The target is ribosome-binding factor A from Gemella, a bacterial protein that helps the small ribosomal subunit mature. The site spans its N-terminus and first helix, the side of a beta sheet, and nearby loops. The binder is an antibody Fv. All structures and outcomes here are computed predictions, untested by experiment.

Target sequence: MSELRVNRLAEQIKKEITYVLATKVKNHDLGFVTVTEVALTGDYSQAKVFYTVLGGEREKEKTKEAFKKIKGFVKSEVAKKIKIRKFPELIFQYDTTAEYALHIESLIASVSKKENNEE

Starting design: VH: EVQLVESGGGLVQPGGSLRLSCAASGFTLSNYHMNWVRQAPGKGLEWVGEIEAEFFGSTTHYAESVKGRFTISRDDSKNSLYLQMNSLKTEDTAVYYCARLHISRLEIPRGRVQRDPWGQGTTVTVSS VL: DIVMTQTPLSLSVTPGQPASISCKSSQSLVDEKGRTYFNWVLQKPGQSPQRLIYEVSNRVSGVPDRFSGSGSGTDFTLKISRVEAEDVGVYYCMQSLDSLTFGQGTKLEIK

Binder residues are marked HC (heavy chain) or LC (light chain), and unmarked residues belong to the target. Numbering runs sequentially along each chain and follows no antibody scheme.

At the start, the light chain lies against the helix at E3, L4, N7, R8 and E11. The heavy chain surrounds Y44 and reaches the sheet with CDR-H3. Each round makes one or two swaps in the best design so far, called the reference.

## Round 1: HC E54W and LC D31F

The verdict on HC E54W with LC D31F is reduced predicted binding. In the reference, HC E54 grazes R85 and LC D31 rests against L4. Both acids become bulky aromatics, but the variant cannot be placed reliably on the target, so contacts cannot explain the loss. The starting design remains the reference.

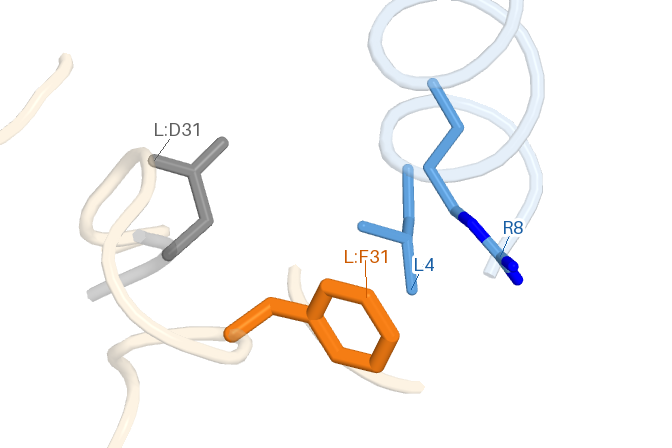
LC D31F is shown with the old side chain in gray, the new one in orange, and target residues L4 and R8 in blue. Each close-up shows one of several predicted models, with close polar atoms joined by dashes; the discussion ignores those that don't recur across predictions.

## Round 2: LC L97Y

With LC L97Y, the binder is predicted to bind about as strongly as the reference. Leucine and tyrosine both cover L4 from this CDR-L3 position. The backbone hydrogen bond with M1 moves from LC L97 to LC S99, so the interface seems to exchange like for like. The swap is not kept.

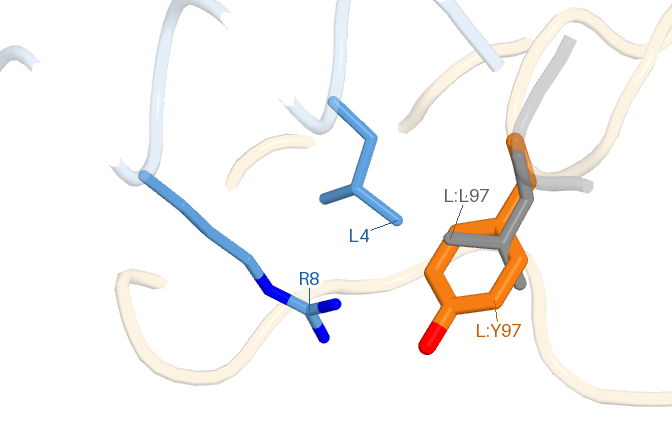
LC L97Y is shown with target residues L4 and R8.

## Round 3: HC E52A and HC L106E

If we introduce HC E52A and HC L106E, we see much tighter predicted binding. In CDR-H2, HC E52 forms a salt bridge with R5, whereas the small alanine touches M1. HC H33 and HC E50 also shift from S2 to M1, suggesting that the target's N-terminus settles differently.

In CDR-H3, HC L106 lies across A39, T41, K48 and F50. Glutamate keeps T41 and K48 and pairs with the lysine's positive charge. Either change could drive the gain, and both enter the new reference.

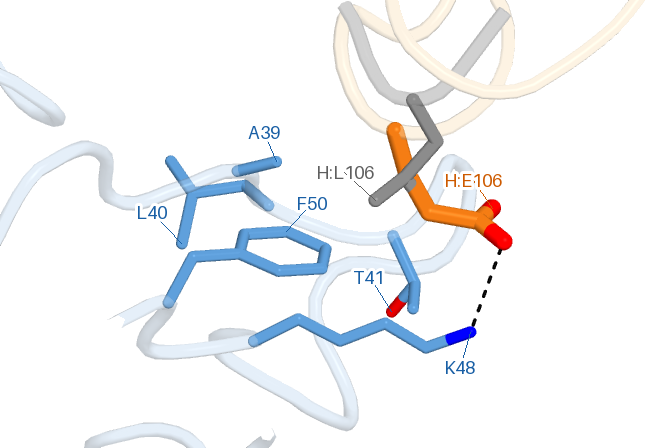
HC L106E is shown with target residues A39, L40, T41, K48 and F50.

## Round 4: HC R110K and LC Y37V

Against the reference, HC R110K with LC Y37V is predicted to lose on binding. HC R110 forms a salt bridge with E37 and leans on F50, while lysine ends up near the like-charged K48. LC Y37 contacts E3 and L4 and hydrogen-bonds to N7, but the short valine reaches only E3. Both changes plausibly cost something, and neither is kept.

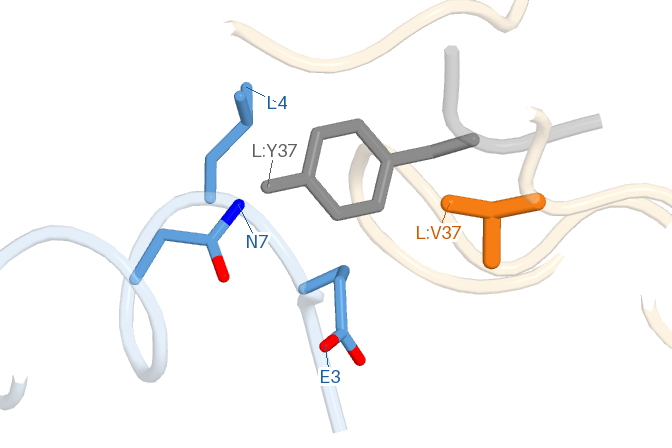
LC Y37V is shown with target residues E3, L4 and N7.

## Round 5: LC L97M and LC S99L

The computed verdict on LC L97M with LC S99L is improved binding. The flexible methionine preserves leucine's contact with L4, and its backbone gains a hydrogen bond to S2. LC S99 only brushes S2, and its replacement makes no lasting target contact. CDR-L3 may sit better against the N-terminus, though the credit cannot be divided. Both swaps join the reference.

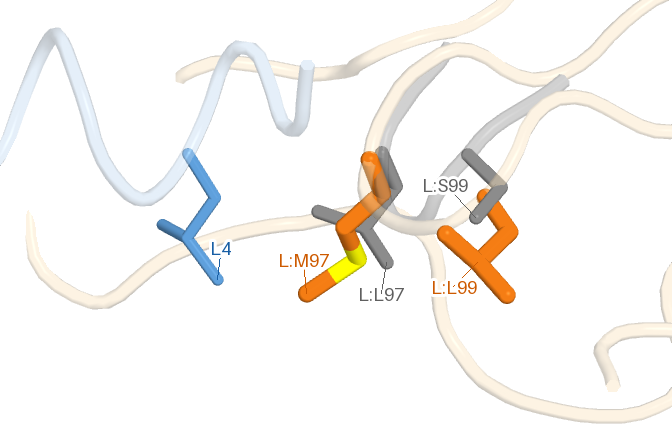
LC L97M and LC S99L are shown with target residue L4.

## Round 6: HC F55Y

The binder carrying HC F55Y is predicted to bind more weakly than the reference. HC F55, in CDR-H2, nestles among L9, Y44, I84 and P88, and tyrosine retains only Y44. Its added hydroxyl is probably a poor match for this largely nonpolar patch, since burying a polar group without a partner is costly. Phenylalanine stays.

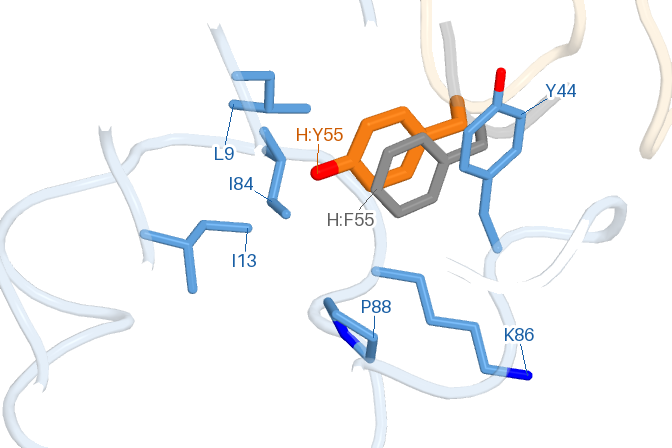
HC F55Y is shown with target residues L9, I13, Y44, I84, K86 and P88.

## Round 7: HC H33F

If we introduce HC H33F, modelled binding becomes far looser. HC H33, in CDR-H1, touches M1 and Y44 and hydrogen-bonds to the latter. Phenylalanine touches both and adds V6, but its ring has no nitrogen to make that bond. The extra nonpolar contact apparently cannot replace a well-placed polar one, and the reference keeps histidine.

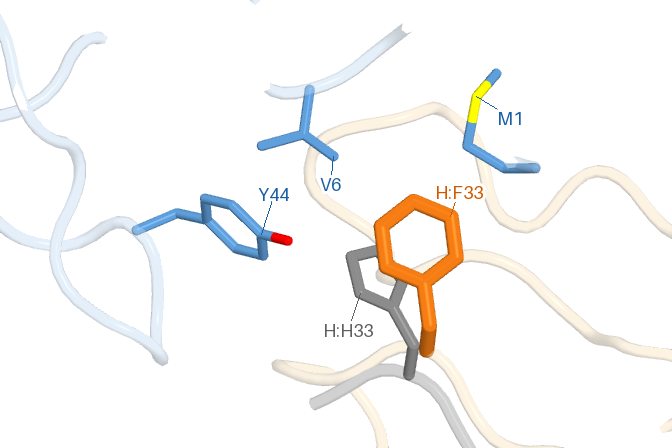
HC H33F is shown with target residues M1, V6 and Y44.

## Round 8: HC P109L

Against the reference, HC P109L likely wins on predicted binding. The CDR-H3 proline hardly reaches E37, whereas leucine lies against F50, a good nonpolar partner on the sheet. Removing proline's constraint may also let the loop adjust: HC S104 now meets T41, and HC E106 gains contact with A39 and a backbone hydrogen bond with L40. These gains seem to outweigh the loop's lost contacts with E3 and N7. The swap is carried forward.

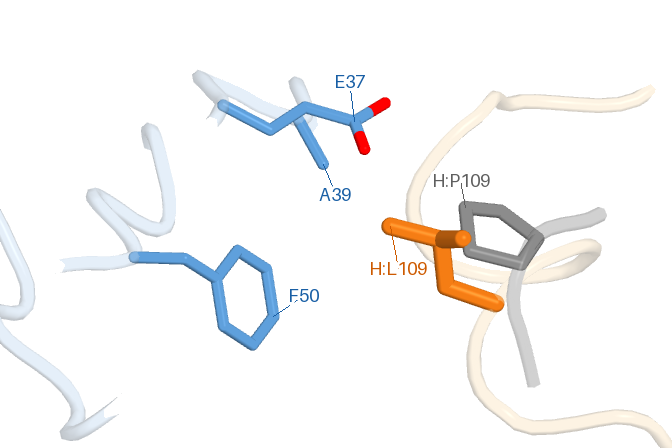
HC P109L is shown with target residues E37, A39 and F50.

## Round 9: HC I103K

The verdict on HC I103K is essentially unchanged predicted binding. HC I103 skims E3, and lysine hydrogen-bonds to it through the backbone. The new positive charge finds no salt bridge, which may be why placing it near an acid brings no clear benefit. The reference stands.

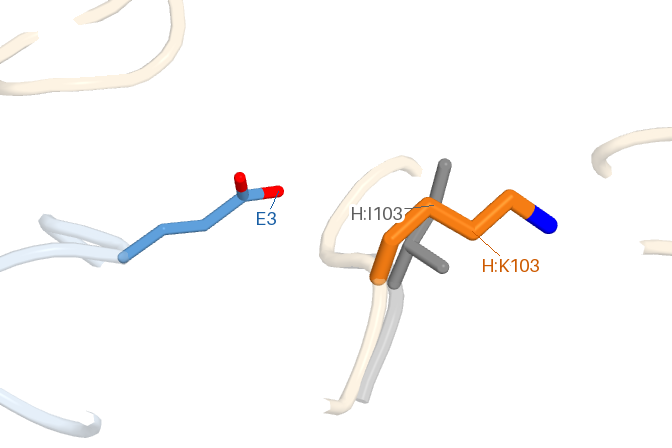
HC I103K is shown with target residue E3.

## Round 10: HC E106W and LC S96K

With HC E106W and LC S96K, the binder is expected to bind about as strongly as the reference. Tryptophan gives up A39 and the salt bridge with K48, but still touches T41 and K48, keeps the L40 backbone bond and adds F50. At LC 96, lysine replaces serine's side-chain hydrogen bond to E3 with a salt bridge. The trades may balance at each position, or one swap may offset the other. Neither is kept.

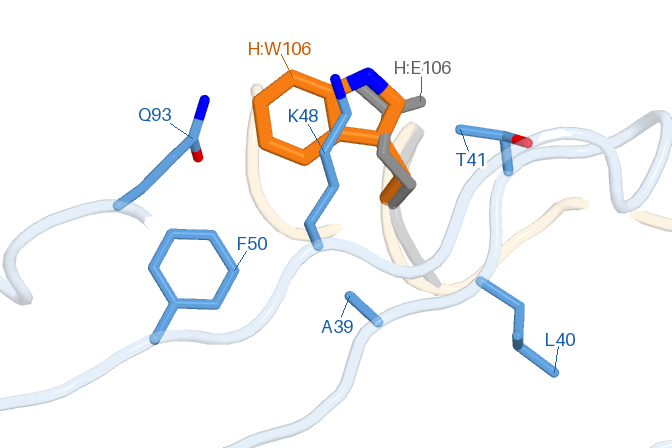
HC E106W is shown with target residues A39, L40, T41, K48, F50 and Q93.

## Round 11: HC N31R

If we introduce HC N31R, predicted binding holds about steady. Asparagine and arginine both rest on D43 from CDR-H1. Arginine could in principle pair with that acid, but no salt bridge appears, so the longer side chain seems to add little. Asparagine stays.

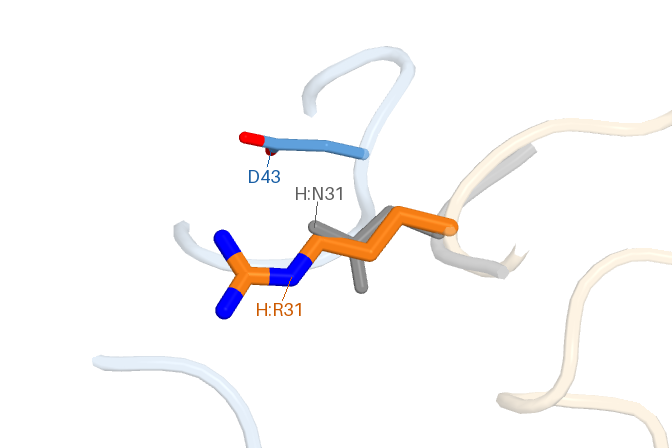
HC N31R is shown with target residue D43.

## Round 12: HC S104N and LC S96Y

Against the reference, HC S104N with LC S96Y is expected to lose on binding. Asparagine extends the HC 104 contact from T41 to G42, while nearby HC E106 loses its backbone bond with L40. Tyrosine at LC 96 keeps the packing and backbone bond with E3 but lacks serine's additional hydrogen bond. Either larger residue could be disturbing a close polar fit, and both are set aside.

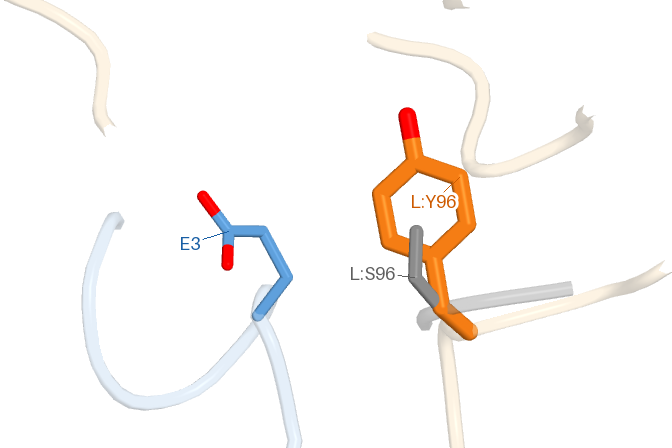
LC S96Y is shown with target residue E3.

## Round 13: HC E106D

The computed verdict on HC E106D is roughly unchanged binding. Aspartate is one carbon shorter and no longer reaches A39, yet it preserves the T41 contact, the K48 salt bridge and the L40 backbone bond. Glutamate's extra length therefore appears dispensable. With no clear gain, the reference stands.

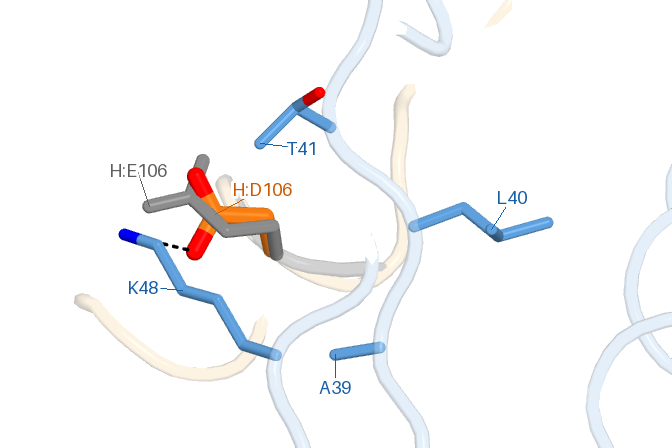
HC E106D is shown with target residues A39, L40, T41 and K48.

## Round 14: HC N31S and LC K33G

The binder with HC N31S and LC K33G is predicted to bind about as well as the reference. Serine touches D43 just as asparagine does. Glycine removes the salt bridge from LC K33 to E11, but also removes a positive charge close to K14, so the lost attraction and relieved repulsion may cancel. Neither swap is adopted.

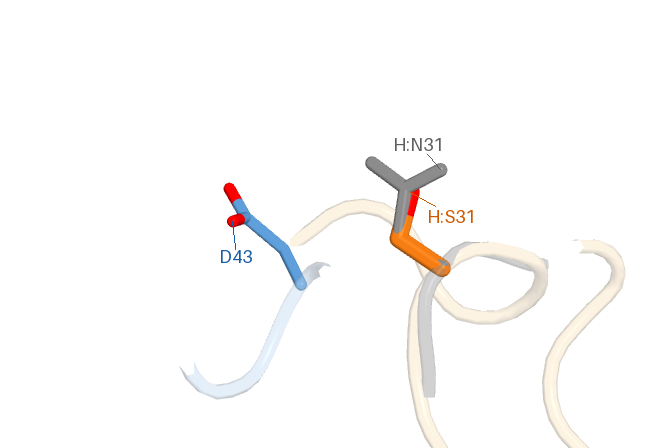
HC N31S is shown with target residue D43.

## Round 15: LC R35K

If we introduce LC R35K, we see roughly steady predicted binding. LC R35, in CDR-L1, lies against N7 and forms a salt bridge with E37, while lysine only grazes both. The contacts would suggest a loss and do not explain the tie. Arginine stays.

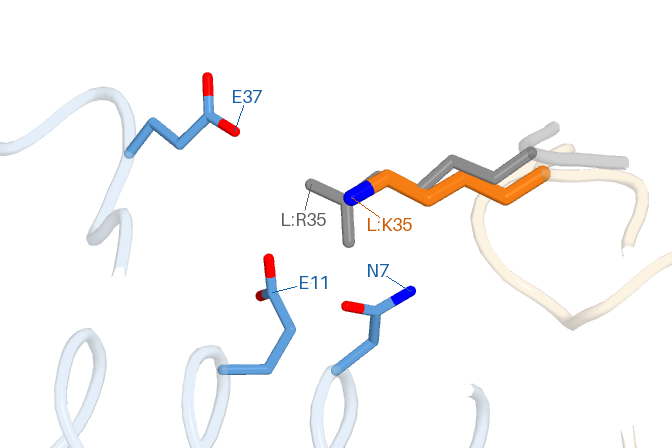
LC R35K is shown with target residues N7, E11 and E37.

## The final design

The best design is the reference set in round 8, carrying HC E52A, HC L106E, HC P109L, LC L97M and LC S99L. It is predicted to bind far better than the start, and its interface is modelled with confidence.

Final design: VH: EVQLVESGGGLVQPGGSLRLSCAASGFTLSNYHMNWVRQAPGKGLEWVGEIAAEFFGSTTHYAESVKGRFTISRDDSKNSLYLQMNSLKTEDTAVYYCARLHISREEILRGRVQRDPWGQGTTVTVSS VL: DIVMTQTPLSLSVTPGQPASISCKSSQSLVDEKGRTYFNWVLQKPGQSPQRLIYEVSNRVSGVPDRFSGSGSGTDFTLKISRVEAEDVGVYYCMQSMDLLTFGQGTKLEIK

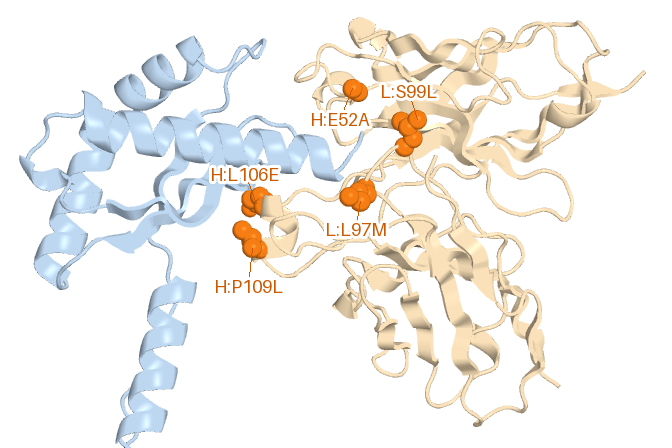
The final complex is shown with the target in pale blue, the binder in pale orange, and side chains that differ from the start as orange spheres.

## What this target wants

Around Y44, the predictions favor a hydrogen-bonding histidine at HC 33 and a nonpolar phenylalanine at HC 55. On the sheet, they favor leucine over proline at HC 109, within reach of F50. Single swaps support all three choices.

Paired swaps give less direct support to a small residue at HC 52 near the target's N-terminus, and to LC Y37, LC S96 and LC M97 around E3 and L4, with LC L99 alongside. HC 106 accepts either acid opposite K48, and even tryptophan when paired with LC S96K. All three keep the backbone bond with L40, which may matter more than charge. HC 31, HC 103, LC 33 and LC 35 tolerate the swaps tried.

The predictions argue most strongly against phenylalanine at HC 33, and also against adding a hydroxyl at HC 55. They disfavor three combinations as well: bulky aromatics at HC 54 and LC 31, larger replacements for the serines at HC 104 and LC 96, and lysine at HC 110 with valine at LC 37.